Q: A methionine sits in the middle of a helical face of the target, a DUF4376 domain-containing protein from Pasteurellaceae, and a 66-residue minibinder is modelled lying across it.

The target sequence is: MAIYYKDGFYNNAYGGFVPESAVEISEEKYVELLEGQANGKRIVTDKNGHPVLADPPQVSIEIQRAEIRTKINAKRDECVDGGAYVPLIDKWVDSDEKGRATLVEIKADFDLNGKDNTYTLICADNTAKTINYEEFKAVWDAVKTLKEQMFENAYMHKILLEQAEDPKDYDWSIGWSKTYKESLNAN

The starting binder is: MEVQYSKNPNQIMIFAERKRDGAVARIAFIKRDGEWEQVFKSFSGGGSLDEEELEFILDLIEELMQ

Co-folded model of the target and the binder:
Amino acid sequence: MAIYYKDGFYNNAYGGFVPESAVEISEEKYVELLEGQANGKRIVTDKNGHPVLADPPQVSIEIQRAEIRTKINAKRDECVDGGAYVPLIDKWVDSDEKGRATLVEIKADFDLNGKDNTYTLICADNTAKTINYEEFKAVWDAVKTLKEQMFENAYMHKILLEQAEDPKDYDWSIGWSKTYKESLNAN
Amino acid sequence: MEVQYSKNPNQIMIFAERKRDGAVARIAFIKRDGEWEQVFKSFSGGGSLDEEELEFILDLIEELMQ
């Protein structure tokens, strides 16, 4: 089966149409071109009509920065919402919006009804943990600190990204807290 | 102290964490006109860093700037 190229691929199996000026390519070349395209290259026509791989057109630096800022913000939010480890109780707690709202409700109950009470907290592993006021403060501080630290890390990366001459090479991988899910895969 | 850093010719970023209490230092520099300029510094979480921990971070900064 012969493969032909002219702004697209054709074959002459089964009596198919092939443009007059199409150039013949090998099956190996065809696979190479498709693999290159799958890896983000473009297939373009050289001056002799043959298909070759080329890099995609460069986007503007400001567009590149905006894309990376979006990824940084998404990682920040993933870490903020991904759970907080609380050493005092040796448990991970939910740190997402619902988890934070639950902590506000518990704080309000301590304020109204006194600090001698206890509360049953559902931890990130779905176990129930009865906590006193001291343990509650540790949970509160862990969740609050997690959010503050992840927002600081994102801000620092954005400062450096803004200065980076080549945004696509900027390394924003460091400084993020592990999520609860990530902690299950460690060791 | 556990440390992560990144360096290229014009940028340094350092993240240092003390696992026992979660104290964290974040520090970043950029190089402008051949000179390093600090553009971010934060100490958060846990308790204060002690003298040895601060000196370790300062020595790392000096090494990375070479």

How do the two meet?

A: Every structure and outcome here is computed, with no binding measurement behind it. The binder lays four strands against the target helix that carries that methionine, Met156, along with Gln149, Glu152, Leu160 and Gln163. It also reaches a neighbouring target loop at Ile174 and Gly175.

Q: Is binding to the target enhanced by A28W?

A: No, it is predicted to be greatly diminished. Ala28, on the binder's third strand, rests against the target's Met156 and Leu160. With tryptophan there, the binder cannot be placed on the target with any confidence. The likely reason is that sheet and helix approach too closely here to admit an indole ring.

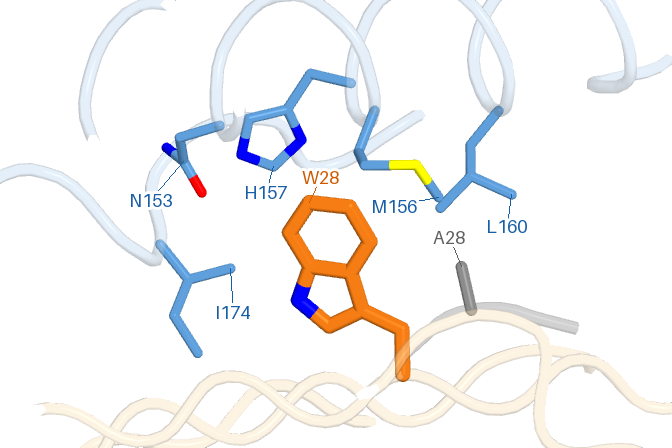
A28W, with the old side chain in gray, the new one in orange, and target residues including Met156 and Leu160 in blue. These views use one predicted model apiece and draw its polar contacts as dashes; only those that persist from model to model count as bonds in the text.

Q: Should the I30W candidate bind worse than the best design so far?

A: Yes, it is expected to bind worse. Ile30, further along the third strand, touches the target's Gln163. Tryptophan hydrogen bonds to that residue and spreads onto Leu160 and Ala164, but the binder's Gln11 and Arg26 lose their hydrogen bonds to the target backbone. Although both find other contacts, the large ring may be disturbing how the sheet sits.

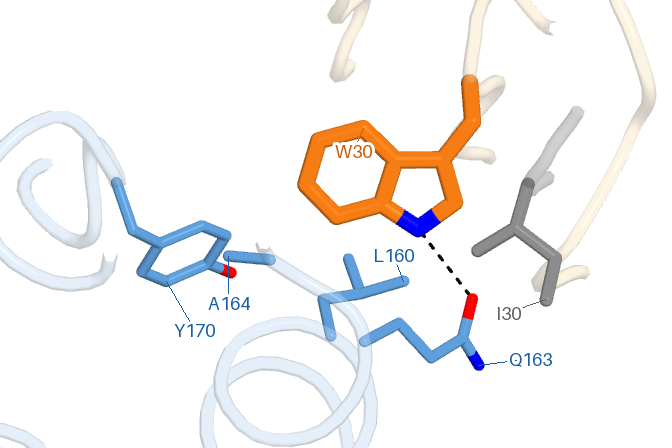
I30W beside the target's Leu160, Gln163, Ala164 and Tyr170.

Q: Is F40I likely to strengthen binding?

A: No, the prediction is neutral. On the fourth strand, Phe40 covers the target's Glu152, Tyr155 and Met156. Isoleucine still reaches Tyr155 and Met156, which suggests that hydrophobic cover of this patch does not require an aromatic ring. With nothing gained, Phe40 stays.

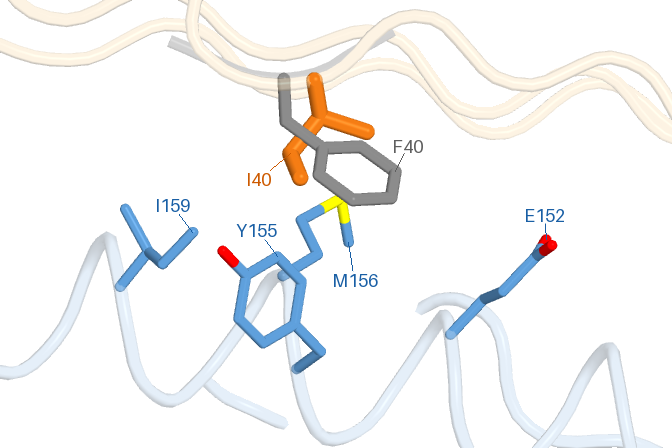
F40I opposite the target's Glu152, Tyr155, Met156 and Ile159.

Q: Following R26V, how does the binder compare with the best design so far?

A: Its predicted binding is worse. Arg26 extends from the third strand along the target's Gln149, Asn153 and Met156, hydrogen bonding to Asn153 and the backbone of Gly175. It thus links the target's helix and loop. Valine, short and nonpolar, keeps only the Met156 contact, and losing that link probably outweighs the contacts gained elsewhere.

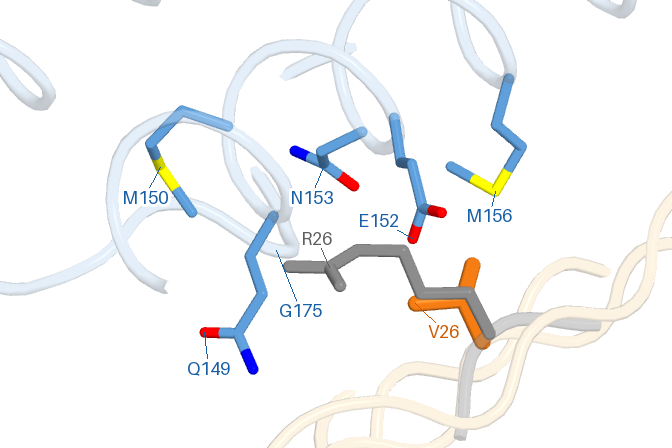
R26V with the target's Gln149, Asn153, Met156 and Gly175.

Q: Is Y5F deleterious to binding?

A: No, it is modelled as neutral. Tyr5, on the first strand, only grazes the target's Ile174, and phenylalanine does the same. The hydroxyl appears to add nothing to the interface, and the substitution is not carried forward.

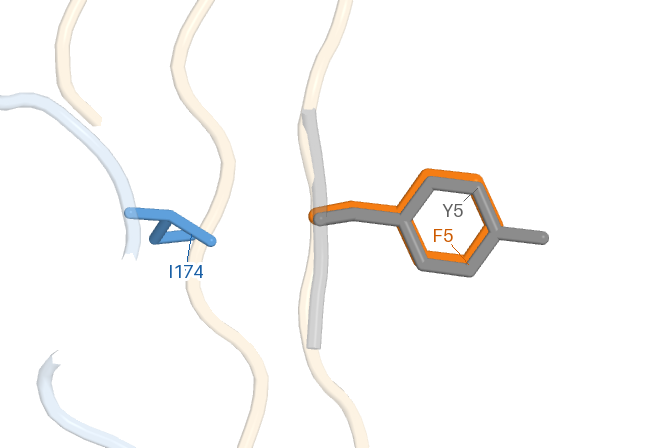
Y5F near the target's Ile174.

Q: Does A28M enhance binding?

A: No, computed binding falls sharply. Methionine keeps alanine's contacts with the target's Met156 and Leu160 and adds Ile159, while the binder's Val39 loses its hold on Ile159. Since a flexible chain fares badly here, as the rigid tryptophan does, the space probably suits only a small residue.

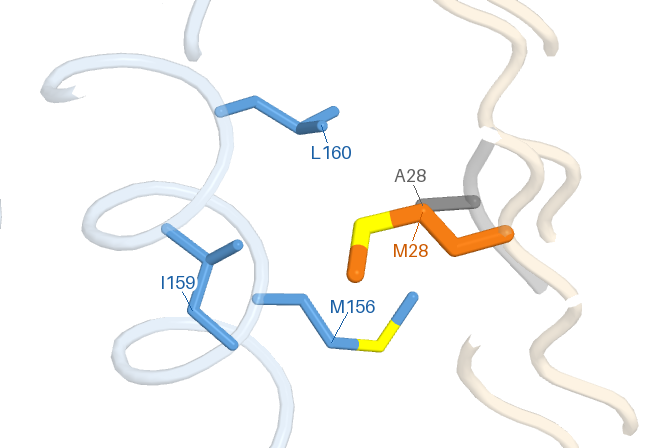
A28M against the target's Met156, Ile159 and Leu160.

Q: In deciding what to keep, should we expect F29M to bind worse?

A: No, it is predicted to bind about as well, and Phe29 stays. Either side chain at this third-strand position makes only glancing contact with the target's Leu160. Side chains alternate between the faces of a strand, so with the binder's Ala28 and Ile30 facing the target, this one presumably points away.

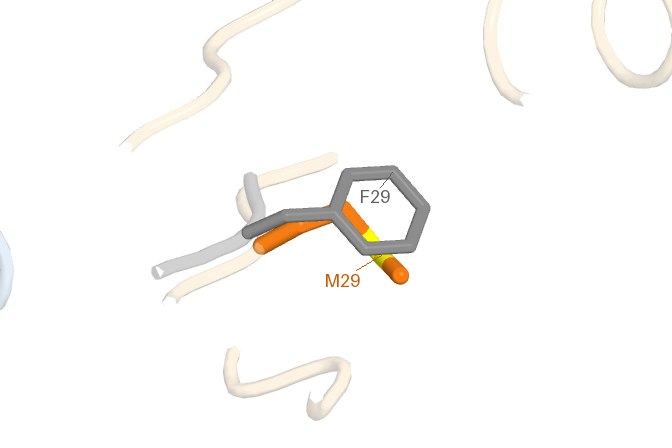
F29M, with no target residue near enough to be drawn.

Q: Is R26Y likely to strengthen binding?

A: No, it is predicted to weaken it severely. No reliable bound arrangement emerges, so there are no new contacts to interpret. Tyrosine can hydrogen bond, but its stiff ring probably cannot follow arginine's path to the target's Asn153 and Gly175, and it may be harder to accommodate than valine.

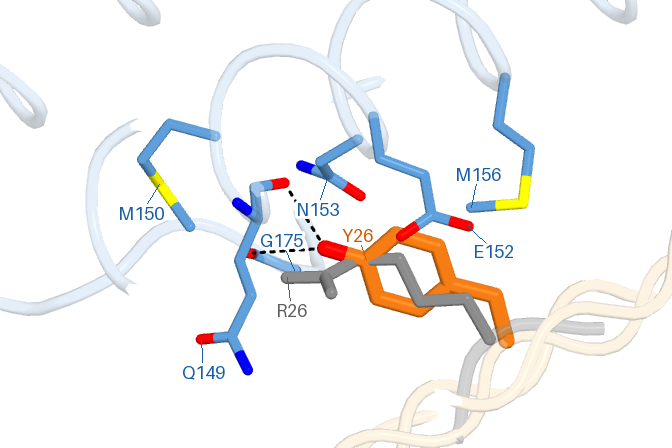
R26Y among the target's Gln149, Glu152, Asn153, Met156 and Gly175.

Q: How does the V24L candidate compare with the best design so far?

A: It binds worse in the prediction. At this third-strand position, both valine and leucine lean on the target's Gln149. Elsewhere, the binder's Arg26 gains a salt bridge with Glu152 and its Phe15 gains packing, while its Met13 loses the target's His157 and Ile174. The longer side chain may shift the sheet, but these mixed changes do not clearly explain the loss.

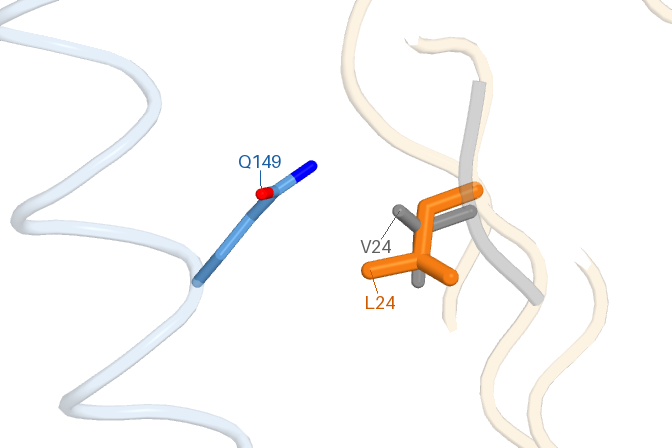
V24L next to the target's Gln149.

Q: Is I30Y deleterious?

A: Yes, it is predicted to be. Tyrosine stays against the target's Gln163 and adds a hydrogen bond to its backbone, and the binder's Ser6 and Gln11 gain contacts with the target loop. The contacts alone do not account for the result. Taken with I30W, it suggests that large aromatic residues fit poorly here even when they add a hydrogen bond.

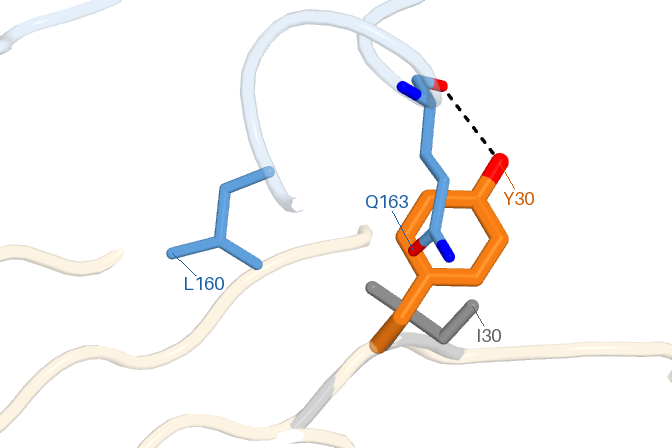
I30Y beside the target's Leu160 and Gln163.

Q: Is binding enhanced by I30V?

A: No, modelled binding is essentially unaltered. Valine is branched like isoleucine, is one carbon smaller and still meets the target's Gln163. A compact aliphatic residue seems sufficient, and the starting sequence remains the best design so far.

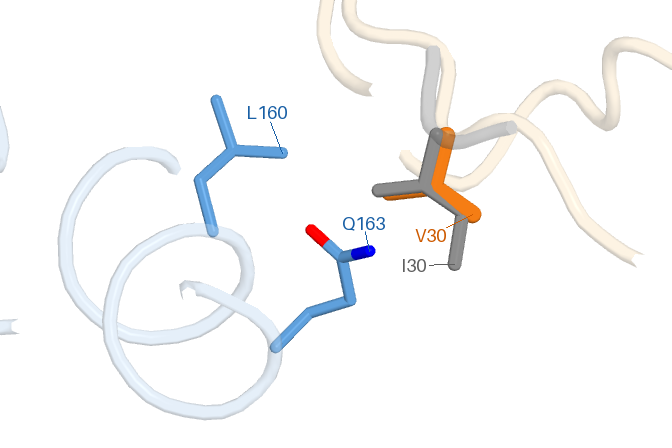
I30V with the target's Leu160 and Gln163.

Q: Should the F29Y candidate bind worse than that design?

A: No, it is expected to bind about the same. Tyrosine, like phenylalanine, hardly reaches the target's Leu160, and its hydroxyl finds no partner on the target. This agrees with F29M in placing the position at the margin of the interface, and Phe29 is kept.

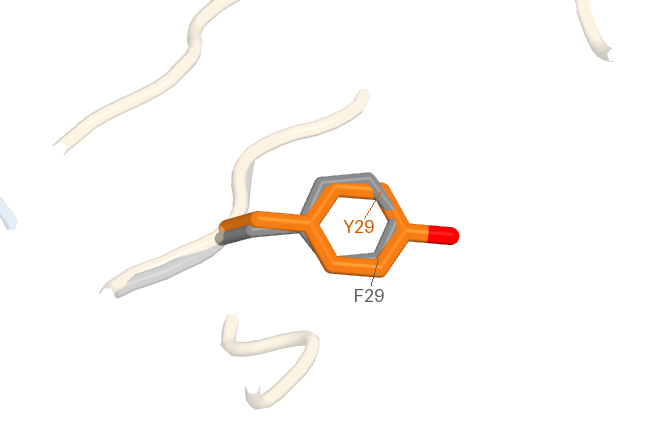
F29Y, without any target residue in drawing range.

Q: Is Q4S likely to strengthen binding?

A: No, it is computed to be neutral. Gln4, on the first strand, lies against Ile174 in the target loop, and the shorter serine preserves that contact. Glutamine's extra length seems to matter little, but removing it brings no benefit, so Gln4 remains.

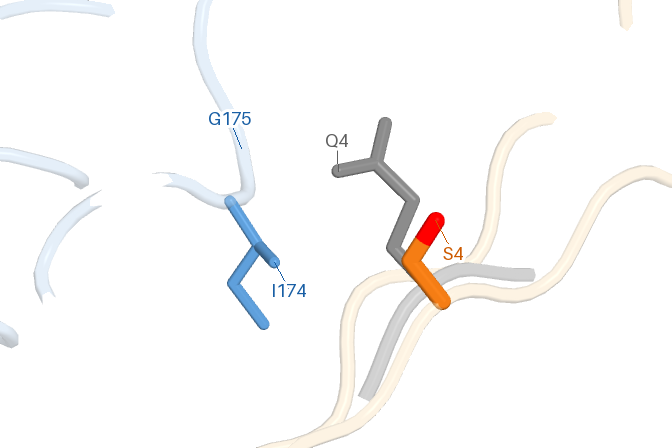
Q4S near the target's Ile174 and Gly175.

Q: Following M13Q, how does the binder compare?

A: It is predicted to bind better, and becomes the best design so far. Met13, on the second strand, nestles among the target's Met156, His157, Leu160 and Ile174. Glutamine gives up Met156 and His157, keeps Leu160 and Ile174, and hydrogen bonds to Tyr170 and the backbone of Asp171. The binder's Ser6 also gains a hydrogen bond to Asp171.

Glutamine is close to methionine in size, so the likely advantage is an amide that satisfies polar groups on the loop while filling similar space. The Ser6 bond also appears with R26V and I30Y, so it does not ensure an improvement.

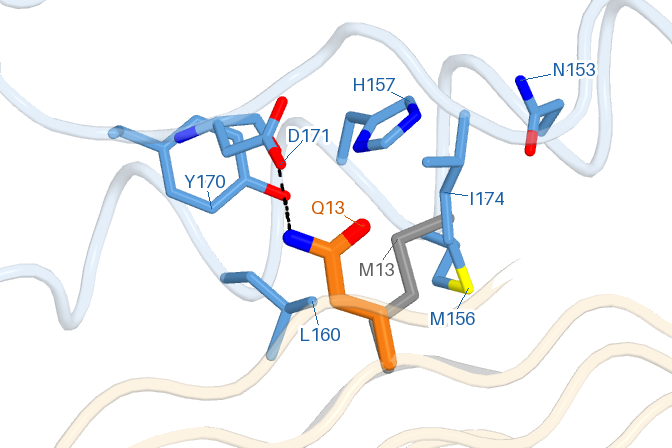
M13Q among the target's Met156, Leu160, Tyr170, Asp171 and Ile174.

Q: With Gln13 in place, is S42V deleterious?

A: No, the predicted effect is neutral. Ser42, on the fourth strand, hydrogen bonds to the target's Glu152. Valine simply rests against that glutamate, while the binder's Ser44 takes up a hydrogen bond to it and Phe40 reaches the target's Ile159. These changes plausibly offset one another, and Ser42 is retained.

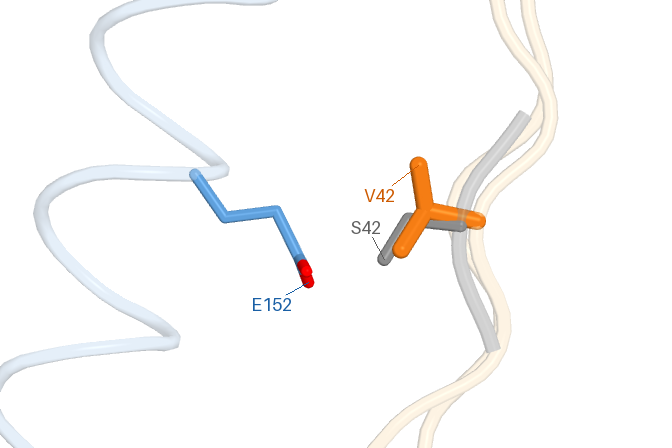
S42V facing the target's Glu152.

Q: Is binding enhanced by Q13W?

A: No, it is predicted to drop steeply. Tryptophan still touches the target's Leu160 and Ile174, but the hydrogen bonds to Tyr170 and Asp171 disappear. The binder's Gln4 and Ser6 lose their hydrogen bonds to the same loop. The bulky ring probably disrupts the polar network around it, and Gln13 stays.

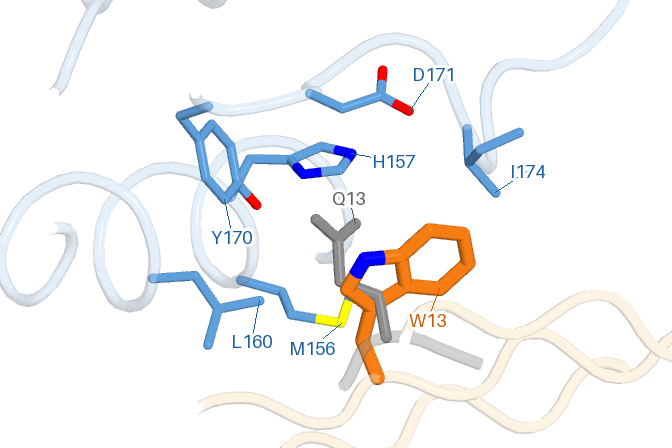
Q13W with the target's Leu160, Tyr170, Asp171 and Ile174.

Q: Should the F15V candidate bind worse than the best design so far?

A: No, it is expected to bind better, and the substitution is kept. Phe15, beside Gln13 on the same face of the second strand, contacts the target's Gly175. Valine meets both Ile174 and Gly175. New hydrogen bonds also join the backbone of the binder's Gly22 to the target's Gln149, and the binder's Ser44 to Glu152. A smaller residue well suited to strands may let the sheet settle closer.

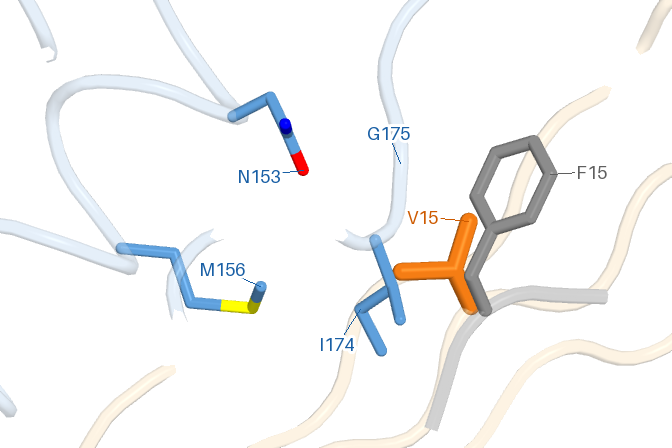
F15V near the target's Asn153, Met156, Ile174 and Gly175.

Q: Which design comes out best overall?

A: The M13Q/F15V design, which is predicted to bind far better than the start and has a confidently modelled interface.

Its sequence is: MEVQYSKNPNQIQIVAERKRDGAVARIAFIKRDGEWEQVFKSFSGGGSLDEEELEFILDLIEELMQ

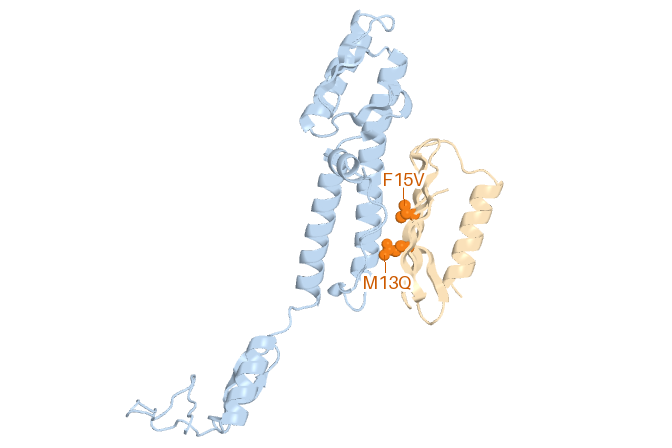
The whole final complex, with the target in pale blue, the binder in pale orange and the M13Q/F15V side chains as orange spheres.

Q: What does this target want from a binder?

A: The predictions favor a sheet that lies close against the helix and hydrogen bonds to the adjoining loop. At the centre, they favor the binder's small Ala28 over the target's Met156 and Leu160, and its long, charged Arg26, which in the final design bonds to Asn153 and the backbones of Gln149 and Gly175 and forms a salt bridge with Glu152. Toward the loop, they favor the binder's polar Gln13 against Tyr170 and Asp171, and its compact Val15 against Ile174 and Gly175.

Around that core, the binder does best with valine over leucine at position 24, isoleucine or valine at 30, and a hydrophobic residue such as phenylalanine or isoleucine at 40. Positions 4, 5, 29 and 42 tolerate the substitutions tried. The predictions argue against replacing Arg26 with valine or tyrosine, and against adding bulk at 13, 24, 28 or 30, even where the larger side chain brings new contacts.